Side-chain changes in a minibinder against an Oxalobacteraceae tail terminator

The target is the tail terminator from Oxalobacteraceae, possibly one domain of it: MTSAFLKITAAIVAKLGSSADIGVRIYQARDRAIPEAEPAAINVQFDGGLPTRGAILGAPVDWDSRFVIELYVRTNTETPDAAVDPLLIAVYREMASDPSLGGLTTDIGEPVIDAEYSSEGKKTGWVRMTYPVQHRTTNMTLE

The starting binder is a 74-residue minibinder: SEERRERLAREMRELAKDPRLREKAYDRMQPFMPEDDAKAASNISEFIERNVDMMAENMPKALERIIERLRRLR

This is the structural model for those sequences.
Amino acid sequence: MTSAFLKITAAIVAKLGSSADIGVRIYQARDRAIPEAEPAAINVQFDGGLPTRGAILGAPVDWDSRFVIELYVRTNTETPDAAVDPLLIAVYREMASDPSLGGLTTDIGEPVIDAEYSSEGKKTGWVRMTYPVQHRTTNMTLE
Amino acid sequence: SEERRERLAREMRELAKDPRLREKAYDRMQPFMPEDDAKAASNISEFIERNVDMMAENMPKALERIIERLRRLR
């Protein structure tokens, strides 16, 4: 048995992993350091959700959930923002391409985007995309 | 701001007192910092202590998100 949150997270990972325009390692709820040999990477994780229960007995629960996609780049030659930009564009395109995520979701909205860049030591870029996702679970389950 | 930087650095140091959270803090901070893999593995506490201030100064948003995740793991 797998919750809707984990199913959606895994589906995002799979979708990004199948993209020819991304081509970097994609972590699901990253629990380890990114090897130095990987100058770019993506992490996908569930960030929380707000349920709304219908008044009718037995009705499905509607969720407004948040899924985070983080982009990491390390570069020696480009500015960090230029280095992360191709990944940002590719991820946005993939997430926009199927708002139902193969039927797992009702909708995927526009992301809230935060970014930070550092030139101290190794040039690094970090972009955090928080996607609002509307989906449902059956009454009394998280499925 | 200098106050935000000091607060974030203090919070990270407090969380890093727990050995389990310390290892997770290293894993989350490492992509943002120069890495000495052999040295960092044997001295995670020193890695965090040396780099938390630099991260708080240069990437406070990223550090804040790491802190939030670690607090959820407590």

All structures and changes in binding described here are predicted, not measured.

Mutant 1. Modeling suggests that with Ala62Leu the binder loses much of its affinity. Ala62, in binder helix 5, lies against target Trp126 and makes a backbone hydrogen bond to target Glu116. Leucine adds hydrophobic bulk, but the mutant has no reliable docked structure to show what goes amiss in this background.

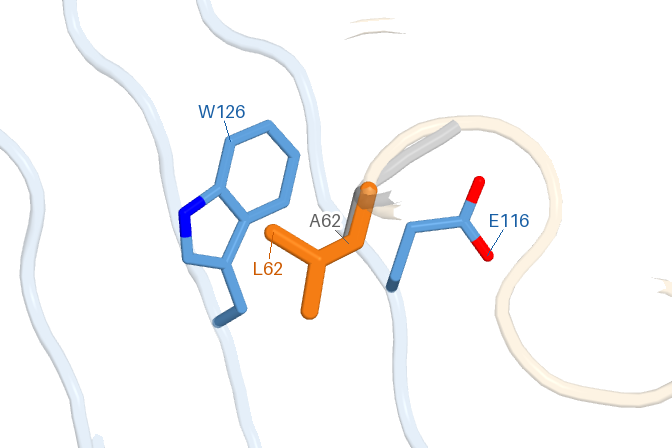
Ala62Leu beside target Glu116 and Trp126, with the old side chain gray, the new one orange and target residues blue. These views use one predicted model apiece and draw its polar contacts as dashes; the discussion ignores those that don't recur across predictions.

Mutant 2. As a result of Arg28Tyr and Pro31Ala, predicted affinity drops sharply. In binder helix 2, Arg28 hydrogen-bonds to the backbone of target Arg30 despite their like charges, and Pro31 rests on target Ile34 and Tyr72. The model cannot place the mutant with confidence, and either change could be responsible.

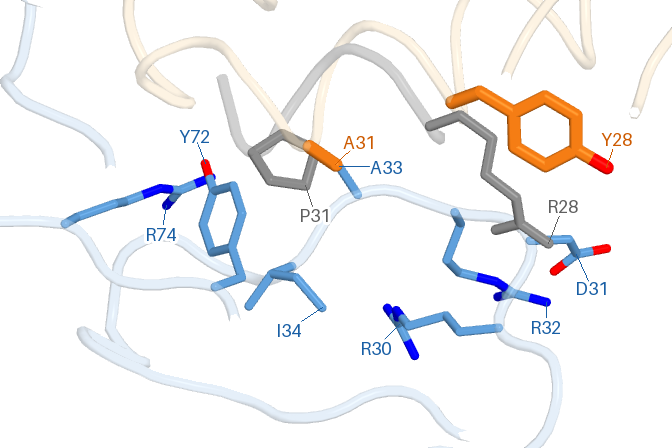
Pro31Ala and Arg28Tyr near target Arg30, Ile34 and Tyr72.

Mutant 3. Computed affinity after Asp37Ser and Met59Asn is greatly reduced. Binder Asp37, in helix 3, has no lasting contact with the target, while Met59, in a loop, lies across target Glu116 and Ser118. No dependable complex emerges. The shorter, polar asparagine may cover that strand poorly, though it is not tested alone.

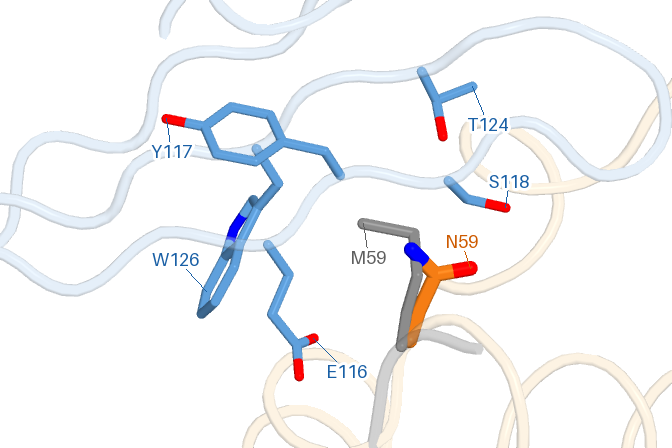
Met59Asn laid onto the parent's pose, near target Glu116, Ser118 and Trp126.

Mutant 4. Phe32Leu leaves the binder's predicted hold about as it is in the parent sequence. Like the phenylalanine, leucine at this helix 2 position nestles against target Tyr72 and Trp126, and it adds a backbone hydrogen bond to target Thr124. The spot seems to need hydrophobic bulk more than a ring. The parent sequence stays.

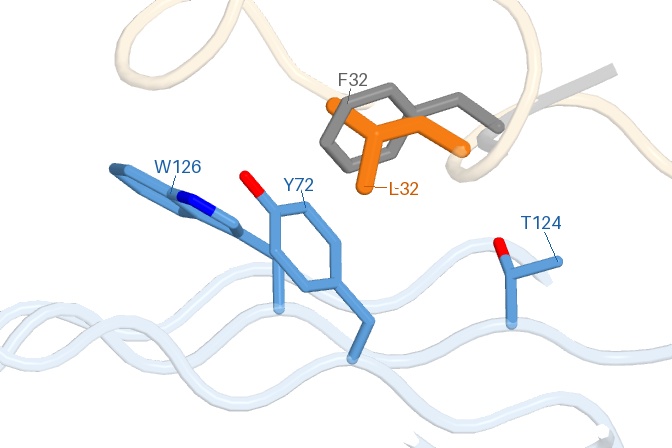
Phe32Leu with target Tyr72, Thr124 and Trp126.

Mutant 5. Per the model, binding after Pro60Ile and Arg65Pro moves steeply downward. In binder helix 5, Pro60 only grazes target Glu116, and Arg65 leans on target Trp126 and the like-charged Arg128. The mutant's placement is uncertain. Proline within a helix removes a backbone hydrogen bond and may distort it, but the change at 60 could also contribute.

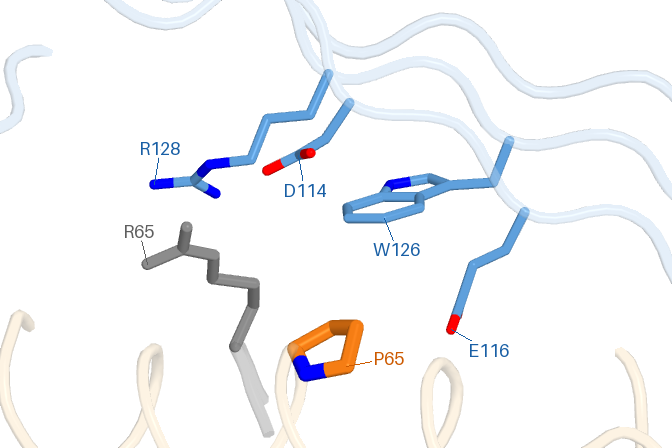
Arg65Pro laid onto the parent's pose, near target Trp126 and Arg128.

Mutant 6. Checked in silico, Met59Tyr looks like an upgrade. Tyrosine keeps the methionine's contacts with target Glu116 and Ser118 and extends to Tyr117, Thr124 and Trp126. It also hydrogen-bonds to the target's Ser118 backbone and to Thr124, both backbone and side chain. A broad ring with a polar tip appears to suit these strands, even though binder Arg65 leaves target Trp126 and binder Arg72 loses its salt bridge to target Asp47. This becomes the parent sequence.

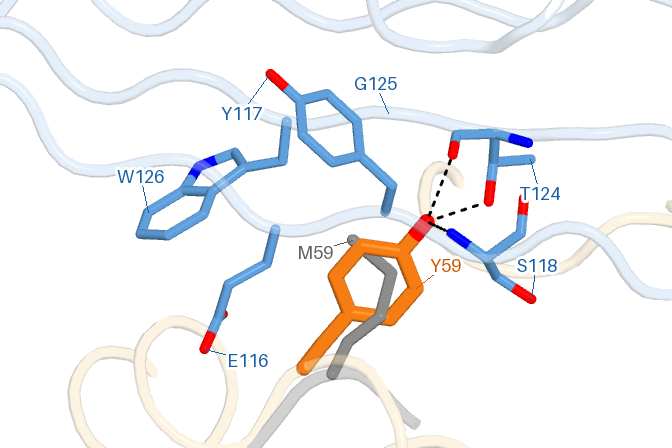
Met59Tyr among target Glu116, Tyr117, Ser118, Thr124 and Trp126.

Mutant 7. Modeling suggests that with Asp27Arg and Arg65Lys the binder loses a great deal of affinity. Binder Asp27, in helix 2, sits against target Arg32 and makes a backbone hydrogen bond to target Arg30. No trustworthy pose is found. A positive charge beside those arginines is a plausible cause, while lysine at 65 would still face the like charge of target Arg128.

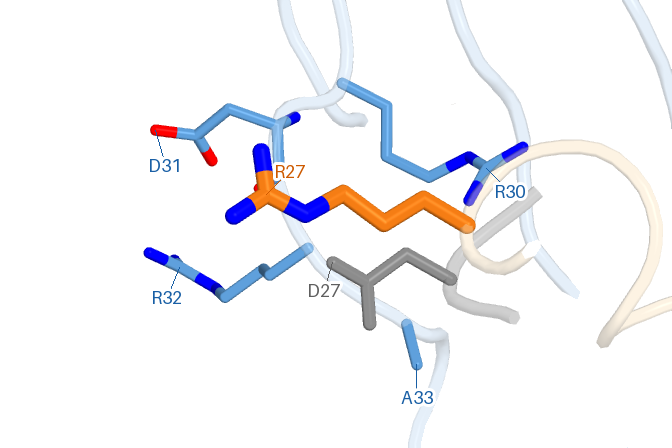
Asp27Arg beside the target loop from Arg30 to Ala33.

Mutant 8. As a result of Met33Asp and Lys61Arg, expected affinity falls a long way. Binder Met33, in a loop, just brushes target Arg74 and Thr124. Binder Lys61, in helix 5, forms a salt bridge with target Asp114 and lies along target Glu116 and Trp126. Arginine preserves the charge, yet the mutant does not dock convincingly, and this pair cannot tell us which change matters.

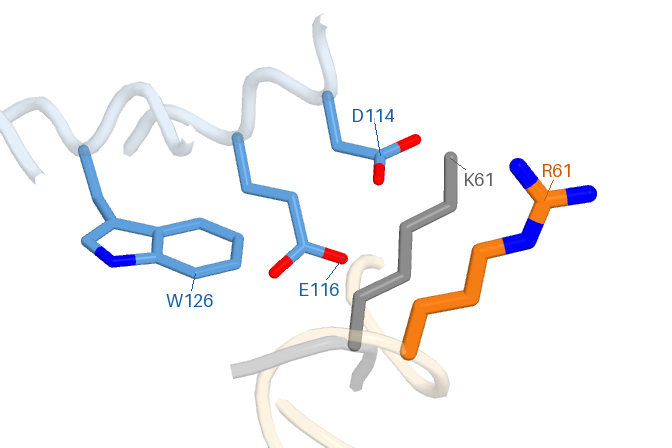
Lys61Arg laid onto the parent's pose, with target Asp114, Glu116 and Trp126.

Mutant 9. Predicted affinity after Phe32Tyr, Ala62Leu and Arg65Trp is greatly improved. Binder Tyr32 stays on target Tyr72 and Trp126, without the phenylalanine's backbone bond to Thr124, and Leu62 keeps the alanine's contacts. Where Arg65 met only target Arg128, tryptophan spreads over Asp47, Val68, Glu70, Trp126 and Arg128 and hydrogen-bonds to Glu70. Binder Arg69 also gains a salt bridge to target Asp47.

Trading charge repulsion for a broad indole ring is an attractive explanation, but the changes are not separated. Ala62Leu fared badly alone in mutant 1, so its effect apparently depends on context. All three go into the parent sequence.

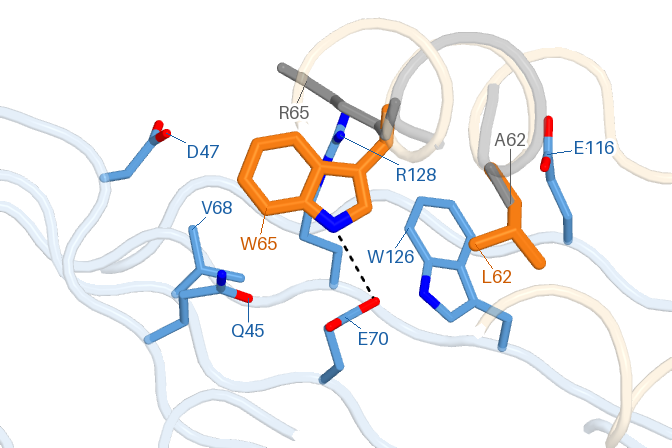
Arg65Trp and Ala62Leu with target Asp47, Val68, Glu70, Glu116, Trp126 and Arg128.

Mutant 10. Met54Tyr leaves the modeled grip on the target essentially where it is. Methionine, in binder helix 4, hardly reaches target Glu120, whereas tyrosine rests against it and hydrogen-bonds to target Ser118. The added contacts bring no clear benefit, so the parent sequence keeps Met54.

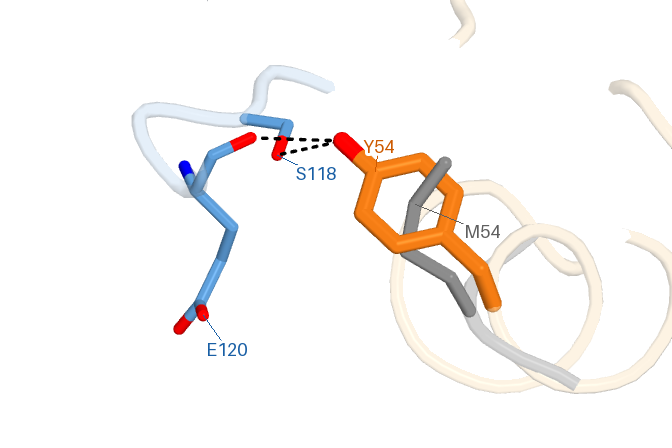
Met54Tyr with target Ser118 and Glu120.

Mutant 11. Per the model, binding after Pro31His and Met33Trp moves far downward. Binder Pro31 sits on target Ile34 and Tyr72, with backbone hydrogen bonds to Tyr72 and Lys122, and binder Met33 also bonds to that lysine through its backbone. Larger rings might crowd this arrangement, but there is no credible complex to confirm it.

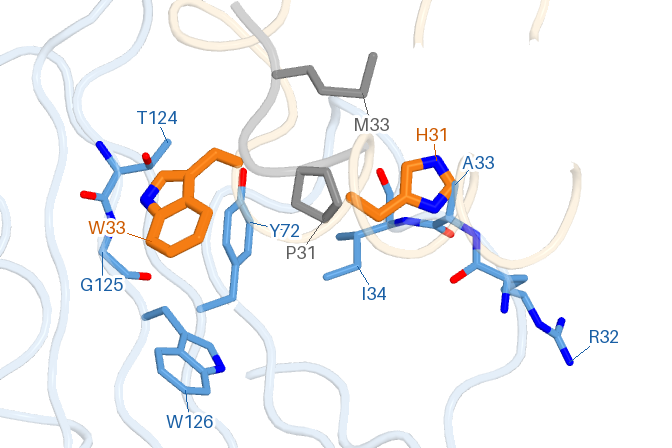
Pro31His and Met33Trp laid onto the parent's pose, near target Ile34, Tyr72 and Trp126.

Mutant 12. Checked in silico, Pro31Ser with Arg69Tyr looks like a major downgrade. Serine gives up the nonpolar ring that meets target Ile34 and Tyr72, and tyrosine in binder helix 5 cannot form Arg69's salt bridge to target Asp47. Either loss may explain why the mutant finds no settled position.

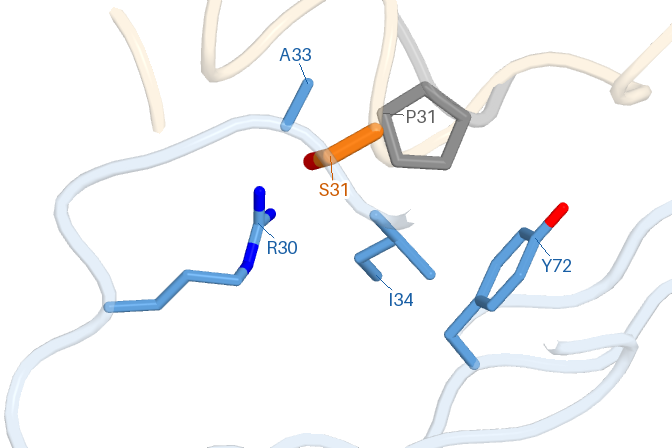
Pro31Ser laid onto the parent's pose, near target Ile34 and Tyr72.

Mutant 13. Modeling suggests that with Pro60Ala the binder gives up much of its affinity. The proline's ring contact with target Glu116 gives way to a backbone hydrogen bond. Binder Tyr59 loses its contact with target Tyr117 and its bond to the Thr124 backbone, and binder Pro31 loses its bond to target Tyr72. A new salt bridge from binder Arg28 to target Glu70 does not compensate. The rigid proline probably helps position Tyr59.

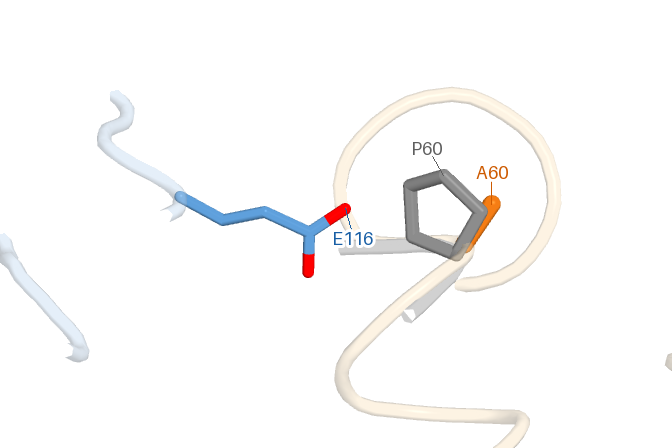
Pro60Ala beside target Glu116.

Mutant 14. As a result of Lys61Arg alone, predicted affinity decreases sharply. Arginine keeps the salt bridge to target Asp114 and the backbone bond to Glu116 but no longer touches Trp126, and binder Pro60 slips off Glu116. These losses look modest for so large a drop, but they suggest that lysine's shape matters as well as its charge. This change could be enough to account for mutant 8.

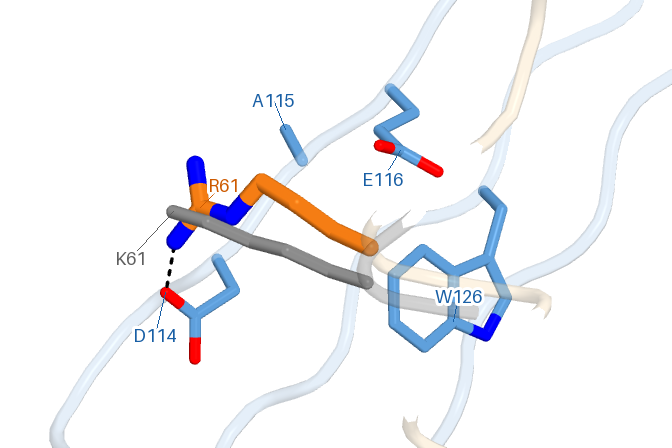
Lys61Arg with target Asp114, Glu116 and Trp126.

Mutant 15. Computed affinity after Asp27Tyr and Met54Tyr is improved. Binder Tyr27 retains the backbone bond to target Arg30 and widens the aspartate's contact with Arg32 to take in Asp31 and Ala33. Binder Arg28 gains a hydrogen bond to target Gln45 and a salt bridge to Glu70. Tyr54 behaves as in mutant 10, where it made little difference alone, so the gain probably comes from Tyr27 covering more of the target loop. Both changes enter the parent sequence.

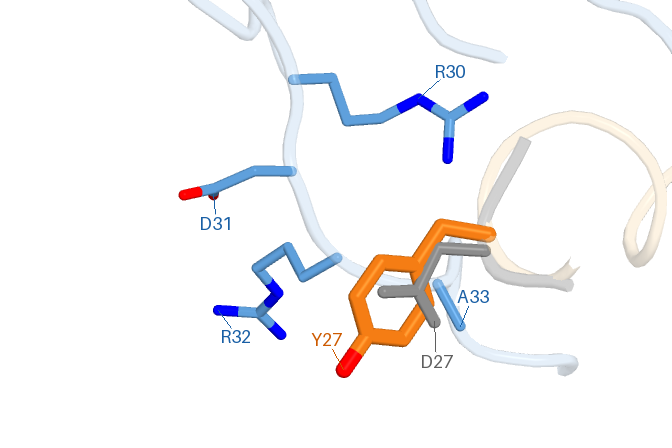
Asp27Tyr against target Arg30, Asp31, Arg32 and Ala33.

Mutant 16. Phe47Gln leaves the predicted hold much looser than that of the parent sequence. Binder Phe47, in helix 4, has no persistent target contact, and the mutant cannot be placed reliably. Interface contacts do not explain this; a polar replacement may weaken the binder's own core.

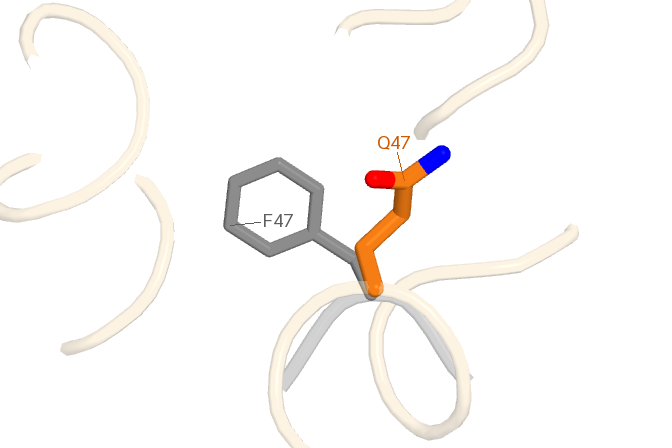
Phe47Gln laid onto the parent's pose, with no target residue close enough to draw.

Mutant 17. Per the model, binding after Pro31Phe, Glu35Asn and Tyr59Arg moves a long way down. Binder Phe31 keeps target Ile34 and Tyr72 and reaches Pro39, Val73 and Arg74, but lacks the proline's backbone bonds to Tyr72 and Lys122. Asn35, in binder helix 3, removes a like-charge pairing with target Glu36. Binder Arg59 retains only the contact with target Ser118 and a hydrogen bond to Thr124, and binder residues 54, 60 and 61 also lose contacts. Losing the tyrosine ring is a likely culprit, though it is not isolated.

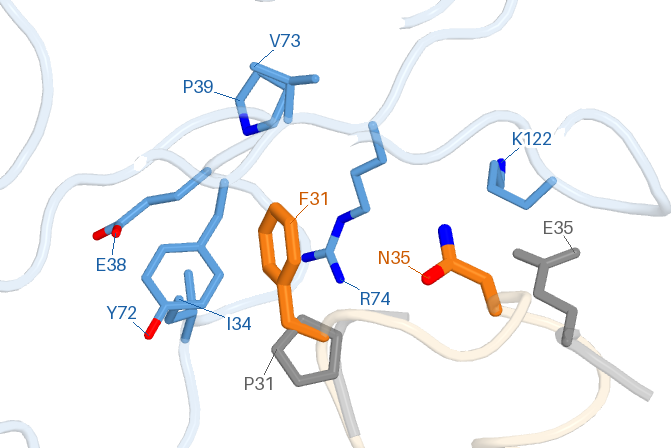
Pro31Phe and Glu35Asn near target Ile34, Pro39, Tyr72, Arg74 and Lys122.

The best design overall is mutant 15, which carries Asp27Tyr, Phe32Tyr, Met54Tyr, Met59Tyr, Ala62Leu and Arg65Trp. It has a confidently modeled interface and is predicted to bind far better than the start.

Its sequence is: SEERRERLAREMRELAKDPRLREKAYYRMQPYMPEDDAKAASNISEFIERNVDYMAENYPKLLEWIIERLRRLR

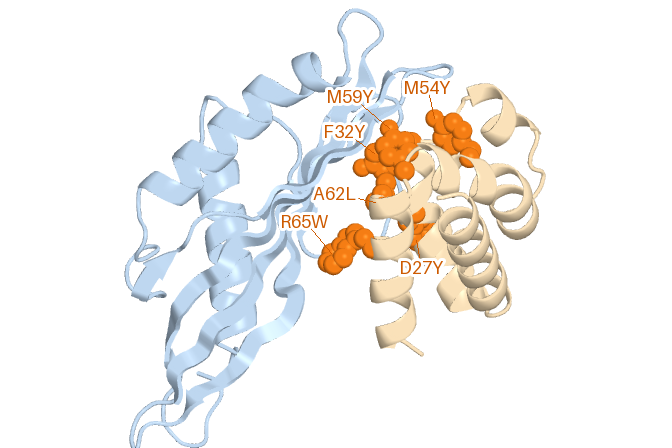
The final complex, with the target pale blue, the binder pale orange and side chains that differ from the start as orange spheres.

For this target, the predictions favor aromatic side chains that cover surface and can also hydrogen-bond. The clearest case is binder Tyr59, on the target strands around Ser118 and Thr124. Binder Trp65 over target Val68, Glu70 and Trp126 and binder Tyr27 on the target's Arg30 loop fit the same pattern, though both arrive alongside other changes. Binder position 32 suits a sizable hydrophobic group against target Tyr72 and Trp126, while Leu62 depends on context and Tyr54 seems optional.

The predictions also favor keeping binder Pro60, Lys61 opposite target Asp114, and Phe47 away from the interface. Binder Pro31 and the Arg69 salt bridge to target Asp47 are worth retaining on weaker evidence, since they are only replaced in combinations. Be wary of positive charge facing the target's Arg30, Arg32 or Arg128, of proline within helix 5, and of assuming that arginine can stand in for lysine.